Editing a minibinder against a DUF3224 protein

The surface this binder covered on the DUF3224 domain-containing protein from Marnyiella aurantia was a patch of strands and loops. The strands offered several hydrophobic side chains, while the loops presented polar groups, two arginines and backbone available for hydrogen bonding.

The target sequence: MLAQNNFKDKISLLLLFICSLSFSQSVDLSAVWINGGQYYEGKINTGTDLKLYITHSSQSTEADLVYNVAGYSTVRTNATPFNGVITITGQKKTKSEVIITGHYSLSEEGAGRHSGAFKGDLTGFIAVNDLGNPTGDHQTSFSGSWQSRDATLLFKTNWKNK

The starting design, an 88-residue helical minibinder: NSVEEAIEKLMDYAAAFLKDGDESYDELAENFDDGELAEALRKAKENGIDLSEIVDRLRELAKNSPNRELLLDIVNFIKEFMAEEAQQ

Here is the predicted structure of the unmutated complex.
Amino acid sequence: MLAQNNFKDKISLLLLFICSLSFSQSVDLSAVWINGGQYYEGKINTGTDLKLYITHSSQSTEADLVYNVAGYSTVRTNATPFNGVITITGQKKTKSEVIITGHYSLSEEGAGRHSGAFKGDLTGFIAVNDLGNPTGDHQTSFSGSWQSRDATLLFKTNWKNK
Amino acid sequence: NSVEEAIEKLMDYAAAFLKDGDESYDELAENFDDGELAEALRKAKENGIDLSEIVDRLRELAKNSPNRELLLDIVNFIKEFMAEEAQQ
Repeated sequence: MLAQNNFKDKISLLLLFICSLSFSQSVDLSAVWINGGQYYEGKINTGTDLKLYITHSSQSTEADLVYNVAGYSTVRTNATPFNGVITITGQKKTKSEVIITGHYSLSEEGAGRHSGAFKGDLTGFIAVNDLGNPTGDHQTSFSGSWQSRDATLLFKTNWKNK
Repeated sequence: NSVEEAIEKLMDYAAAFLKDGDESYDELAENFDDGELAEALRKAKENGIDLSEIVDRLRELAKNSPNRELLLDIVNFIKEFMAEEAQQ
């Protein structure tokens, strides 16, 4: 029956199409931001050491390129909790790597001039396996500013994973 | 340029001090004797850096800086430091 063979061919093409769609699903980068539990090393202004930890990270259920993050930043002896968002604005995929660009906005808890927001741009180079999943080998870099809640202070910031 | 390097260090001390939980620019000035800012100024003077030039540069930066209040408070602190040093 030639119709049986044509039906199997159409089912095979449909399965290949479905597999292609499943394979092309967006990569969940939430674990990348956690950075294996390690801090990001950086600076506020030019010489003031900043350590930043992302302790929670989840992909938004409403937008695949948006990540809700939380953690804390440390300067000298003070640790300041934050909540925020990382938004991917660009992706380029190769066989073994995803190159990303995006924005971040991290809002610190508290009042006064010790508390404010980190905002800026990020770039990332993320190694992926044959299934397109992150392998744990990545480089991420964040560059922008910290502004106090009352907007009377504005310092340049940068940090990157170790 | 050693003046510009000193200004960067002054801004780093101020950023760390304000982010480390202290709220007041006045506390920068009140820590004159044992404060990190006063020690940085003593080192700069020992290395031959002209504190008057730092004041002039900070005033110029403050004209268009989002940190204008901080920069002018640092200027006042340096001027008081210079006045006390001149009377010793």

All structures and binding effects here were computed, not measured.

The binder's first helix made most of the starting contacts. Its Asp12 hydrogen bonded to the target loop from Asn45 to Gly47, its Lys19 formed a salt bridge with target Glu108, and its Asp20 formed another with target Arg76. Each mutant was made from the parent, meaning the best design so far, and compared with it.

The first mutant carried A15V, and the predicted binding call was an improvement over the parent. Ala15, in the binder's first helix, had rested against target Phe155. Valine kept that contact and also reached target Ile44 and Thr48, so its two extra carbons probably filled spare room. Elsewhere, binder Asn67 gained contact with target Phe155, while binder Leu18 eased away from target Leu153. The edit was kept.

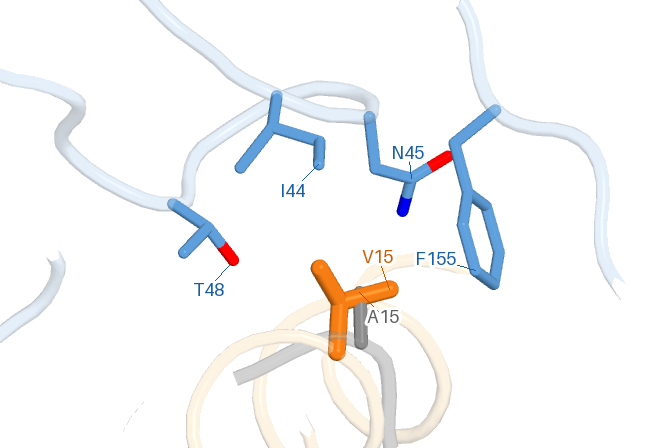
A15V, with the old side chain in gray, the new one in orange, and target Ile44, Asn45, Thr48 and Phe155 in blue. Here and below, any dashes link polar atoms that lie close in one sampled model; some don't hold up in repeat predictions, and the text doesn't count them.

The way I read the prediction, M11E was a large loss for binding. Binder Met11, also in the first helix, had lain against target Phe155. The mutant could not be placed reliably on the target, but a likely cause was the cost of putting a charge where a greasy side chain had covered an aromatic ring. Methionine stayed.

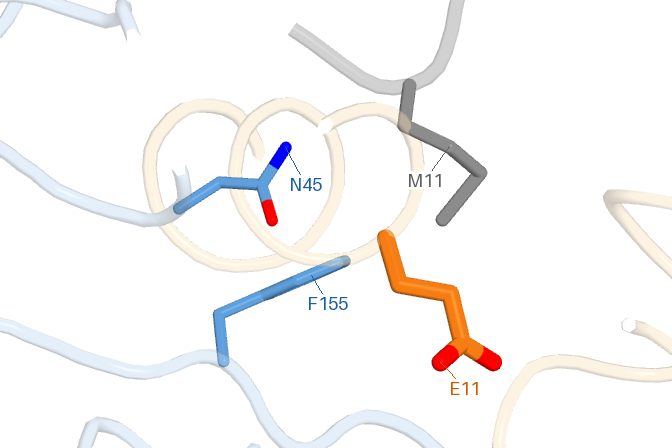
M11E laid onto the parent's pose, near target Asn45 and Phe155.

What S24T did, basically, was sharply reduce predicted binding. Ser24 sat in a binder loop and only grazed target His114, and the mutant gave no trustworthy pose. So faint a contact did not explain the drop, though threonine's branched side chain may have disturbed the loop's shape. The edit was dropped.

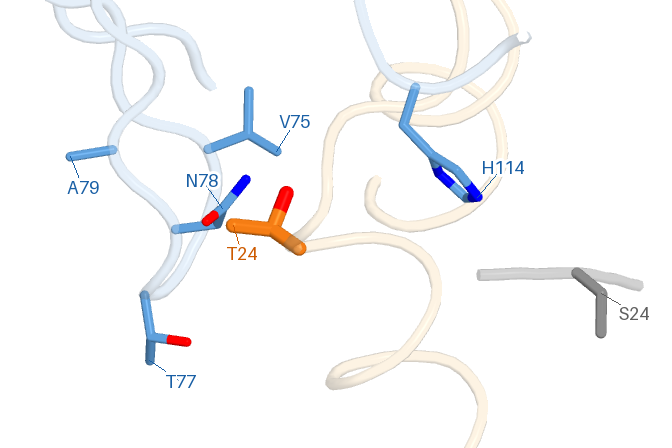
S24T laid onto the parent's pose, with target Thr77, Asn78 and His114.

The computed consequence of P66V was greatly weakened binding. Pro66, in another binder loop, had leaned on target Leu154, and where the valine mutant sat was uncertain. Valine is also hydrophobic, so the missing ingredient may have been proline's ring and the restraint it puts on the backbone. The parent was retained.

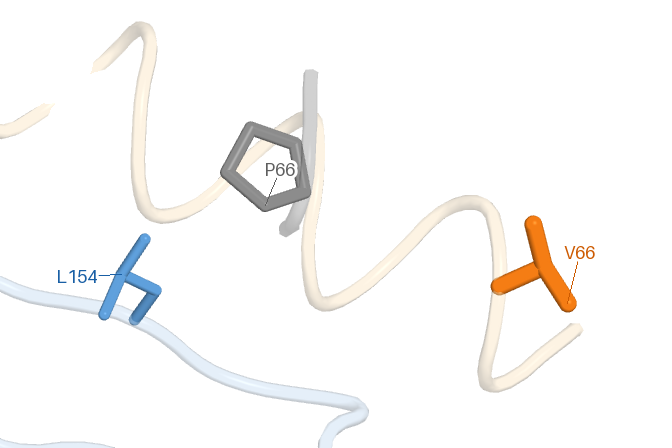
P66V laid onto the parent's pose, beside target Leu154.

For E8Y, the call was much weaker predicted binding than the parent's. Glu8, in the binder's first helix, had hydrogen bonded to target Thr46. No dependable pose emerged for the mutant, but a bulky aromatic ring was plausibly a poor substitute for a carboxylate beside this polar loop. Glutamate stayed.

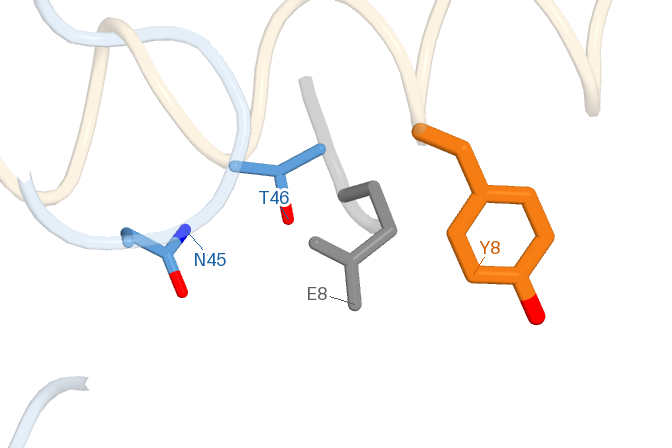
E8Y laid onto the parent's pose, with target Asn45 and Thr46.

As I saw it, A16K was a loss for modelled binding. Binder Ala16 had sat against target Arg76, and lysine kept that contact while adding target Thr48. However, binder Lys19, a helical turn along, lost its hydrogen bonds to target Asn78 and His114. A long, positive side chain next to an arginine may have nudged the helix out of position. The edit was discarded.

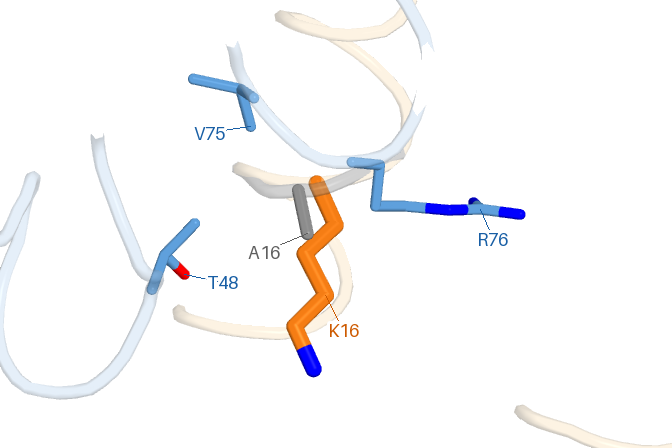
A16K with target Thr48, Val75 and Arg76.

What L18I did was boost predicted binding. In the parent, Leu18 of the first helix only brushed target His114 and Leu153, whereas isoleucine settled against target Arg113 and Leu153. The two side chains are the same size, but isoleucine branches closer to the backbone, which apparently put its bulk where the target could meet it. This mutant became the parent.

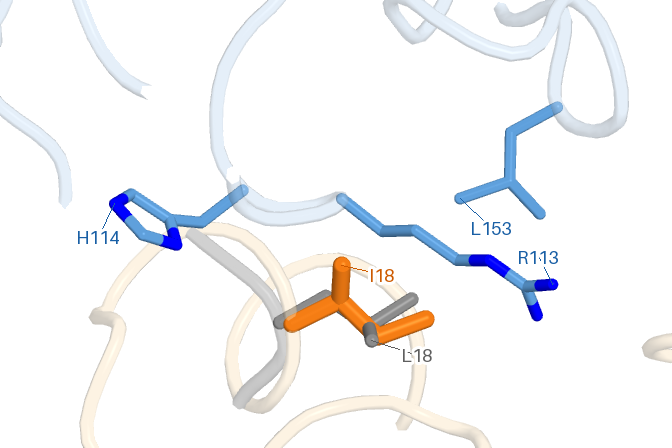
L18I with target Arg113, His114 and Leu153.

The consequence of combining D12N and P66V was far weaker predicted binding. Binder Asp12 had held a web of hydrogen bonds along target Asn45 to Thr48, and binder Pro66 had touched target Leu154. The mutant's pose was too uncertain to show what survived. P66V alone had been very costly on an earlier parent, so this result said little about D12N. Neither edit was kept.

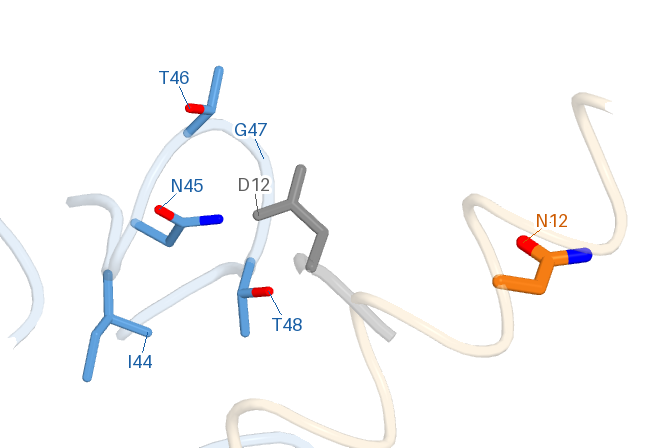
D12N laid onto the parent's pose, with target Ile44 through Thr48.

The next mutant paired D22A with E23D, and its predicted binding improved on the parent's. Neither of these binder loop positions had held a steady target contact in the parent. Now Ala22 skimmed target Arg113, while Asp23 nestled against target Gly112 and His114 and hydrogen bonded to Arg113 and His114, including their backbone. Binder Asp20 also regained its salt bridge to target Arg76. The shorter acid seemed to fit this target loop well, although neither edit was tested alone. Both were carried forward.

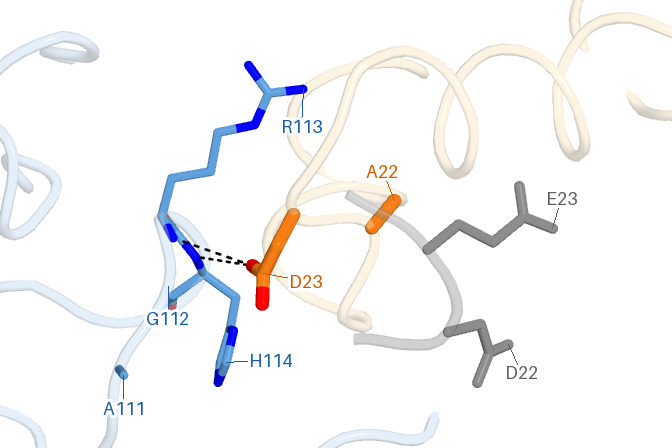
E23D and D22A, with the old binder laid onto the new pose beside target Ala111 through His114.

To my eye, M11E with D20E was a heavy loss for predicted binding. Binder Glu11 gave up methionine's contact with target Phe155 and scarcely reached target Asn45. Binder Glu20, in the same helix, kept the salt bridge to target Arg76 and a hydrogen bond to Thr77, but lost those to the backbone of Thr77 and Asn78. Its earlier showing made M11E the likelier culprit. The parent stood.

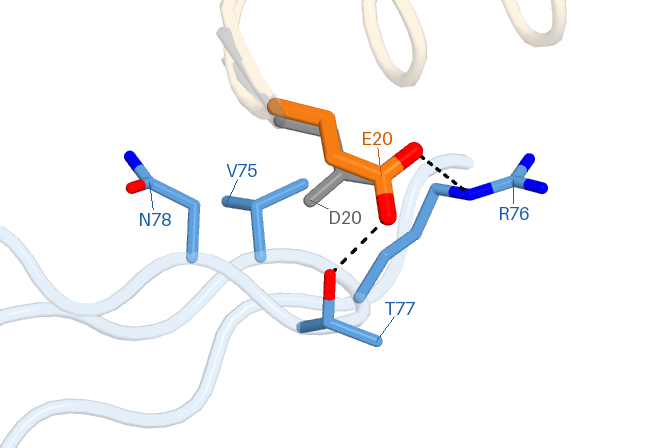
D20E in the double mutant, with target Val75 through Asn78.

Basically, I78V left predicted binding about as it was. Position 78 lay in the binder's fifth helix, and neither isoleucine nor valine made lasting contact with the target, which was presumably why removing one carbon mattered so little. The edit was not adopted.

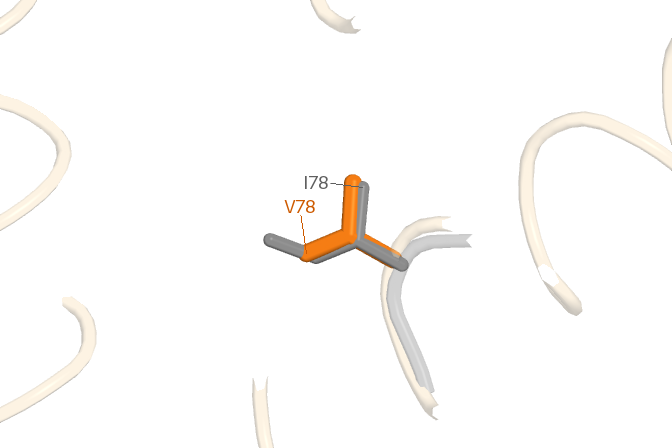
I78V, with no target residue close enough to be drawn.

The consequence of E69Y was roughly preserved binding in the prediction. Glu69, also in the binder's fifth helix, had only a glancing contact with target Thr152, and tyrosine found no steady partner. There seemed to be little to lose or gain at this rim of the interface, and the parent kept glutamate.

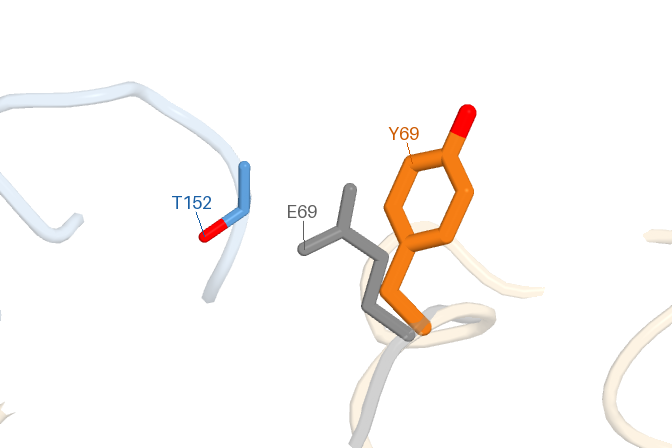
E69Y with target Thr152.

For D20E alone, the predicted binding call was essentially unchanged from the parent. The binder's longer Glu20 lost the hydrogen bonds to target Thr77 and Asn78, and binder Phe17 slipped off target Arg76. Glu20 still lay against that arginine and formed the salt bridge, suggesting that the charge pairing mattered more than the hydrogen bonds. This also pointed to M11E as the main problem in the earlier pair. Aspartate stayed.

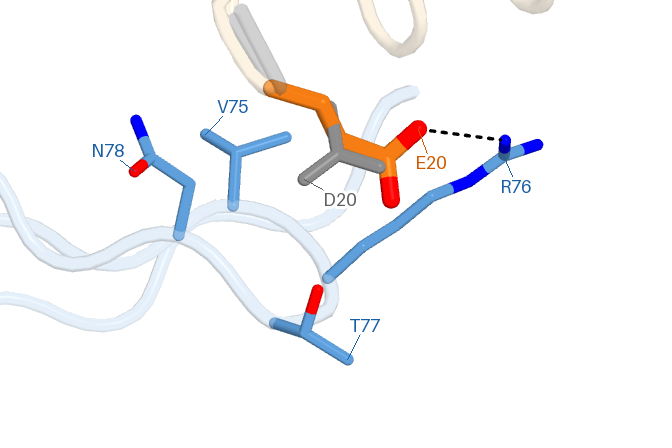
D20E alone, with target Val75 through Asn78.

The way I saw it, D12N with D20E was a predicted loss for binding. Binder Asn12 still hydrogen bonded along the target loop, but no longer pressed against Thr46 or bonded to its backbone. Binder Glu20 again held only target Arg76, and binder Asp23 lost its snug fit against target Gly112 and His114. Since D20E alone had been neutral, removing the charge at position 12 probably caused the loss, at least in this combination. Both edits were dropped.

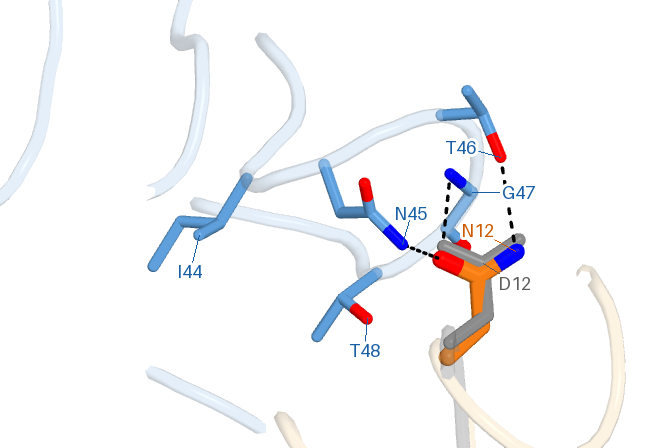
D12N with target Ile44 through Thr48.

What I18F did was reduce modelled binding. The binder's new phenylalanine touched target Arg113 and Leu153, just as isoleucine had. The losses appeared nearby, where binder Asp20 gave up its salt bridge to target Arg76 and binder Asp23 no longer rested against target His114. The larger ring may have wedged the surfaces apart. Isoleucine stayed.

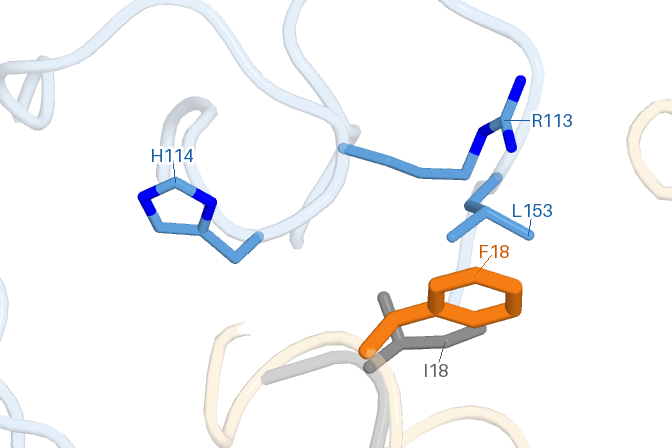
I18F with target Arg113, His114 and Leu153.

The best design overall carried A15V, L18I, D22A and E23D. It was predicted to bind far better than the starting design, and its interface was modelled with confidence.

Its sequence: NSVEEAIEKLMDYAVAFIKDGADSYDELAENFDDGELAEALRKAKENGIDLSEIVDRLRELAKNSPNRELLLDIVNFIKEFMAEEAQQ

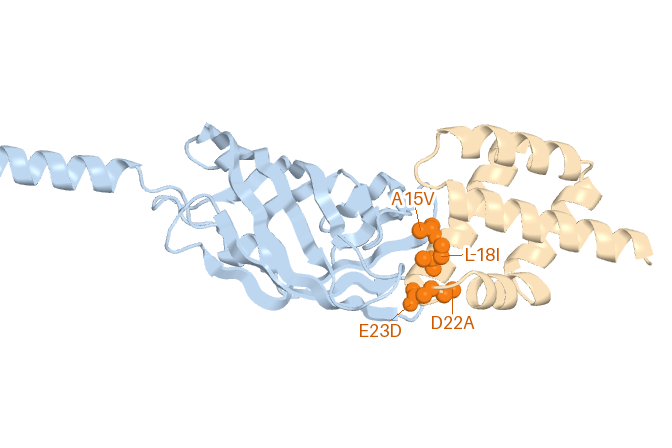
The final complex, with the target in pale blue, the binder in pale orange and the side chains that differ from the start as orange spheres.

For this target, the predictions favored a first helix with closely fitted hydrophobic side chains: Met11 against target Phe155, Val15 against target Ile44, Thr48 and Phe155, and Ile18 against target Arg113 and Leu153. Around these, they favored acids facing the target's loops, with Asp12 along target Asn45 to Thr48, either aspartate or glutamate at position 20 for target Arg76, and Asp23, tested only alongside Ala22, at target Gly112 to His114. Binder Lys19 and Glu36 added salt bridges to target Glu108 and Arg76, respectively, though neither was edited.

The predictions also favored leaving the binder's Glu8, Ala16, Ser24 and Pro66 in place. They argued against aromatic rings at binder positions 8 and 18, an acid at 11, lysine at 16, branched replacements at 24 and 66, and probably a neutral amide at 12. The edits at binder positions 69 and 78, which had little or no contact with the target, made no clear difference.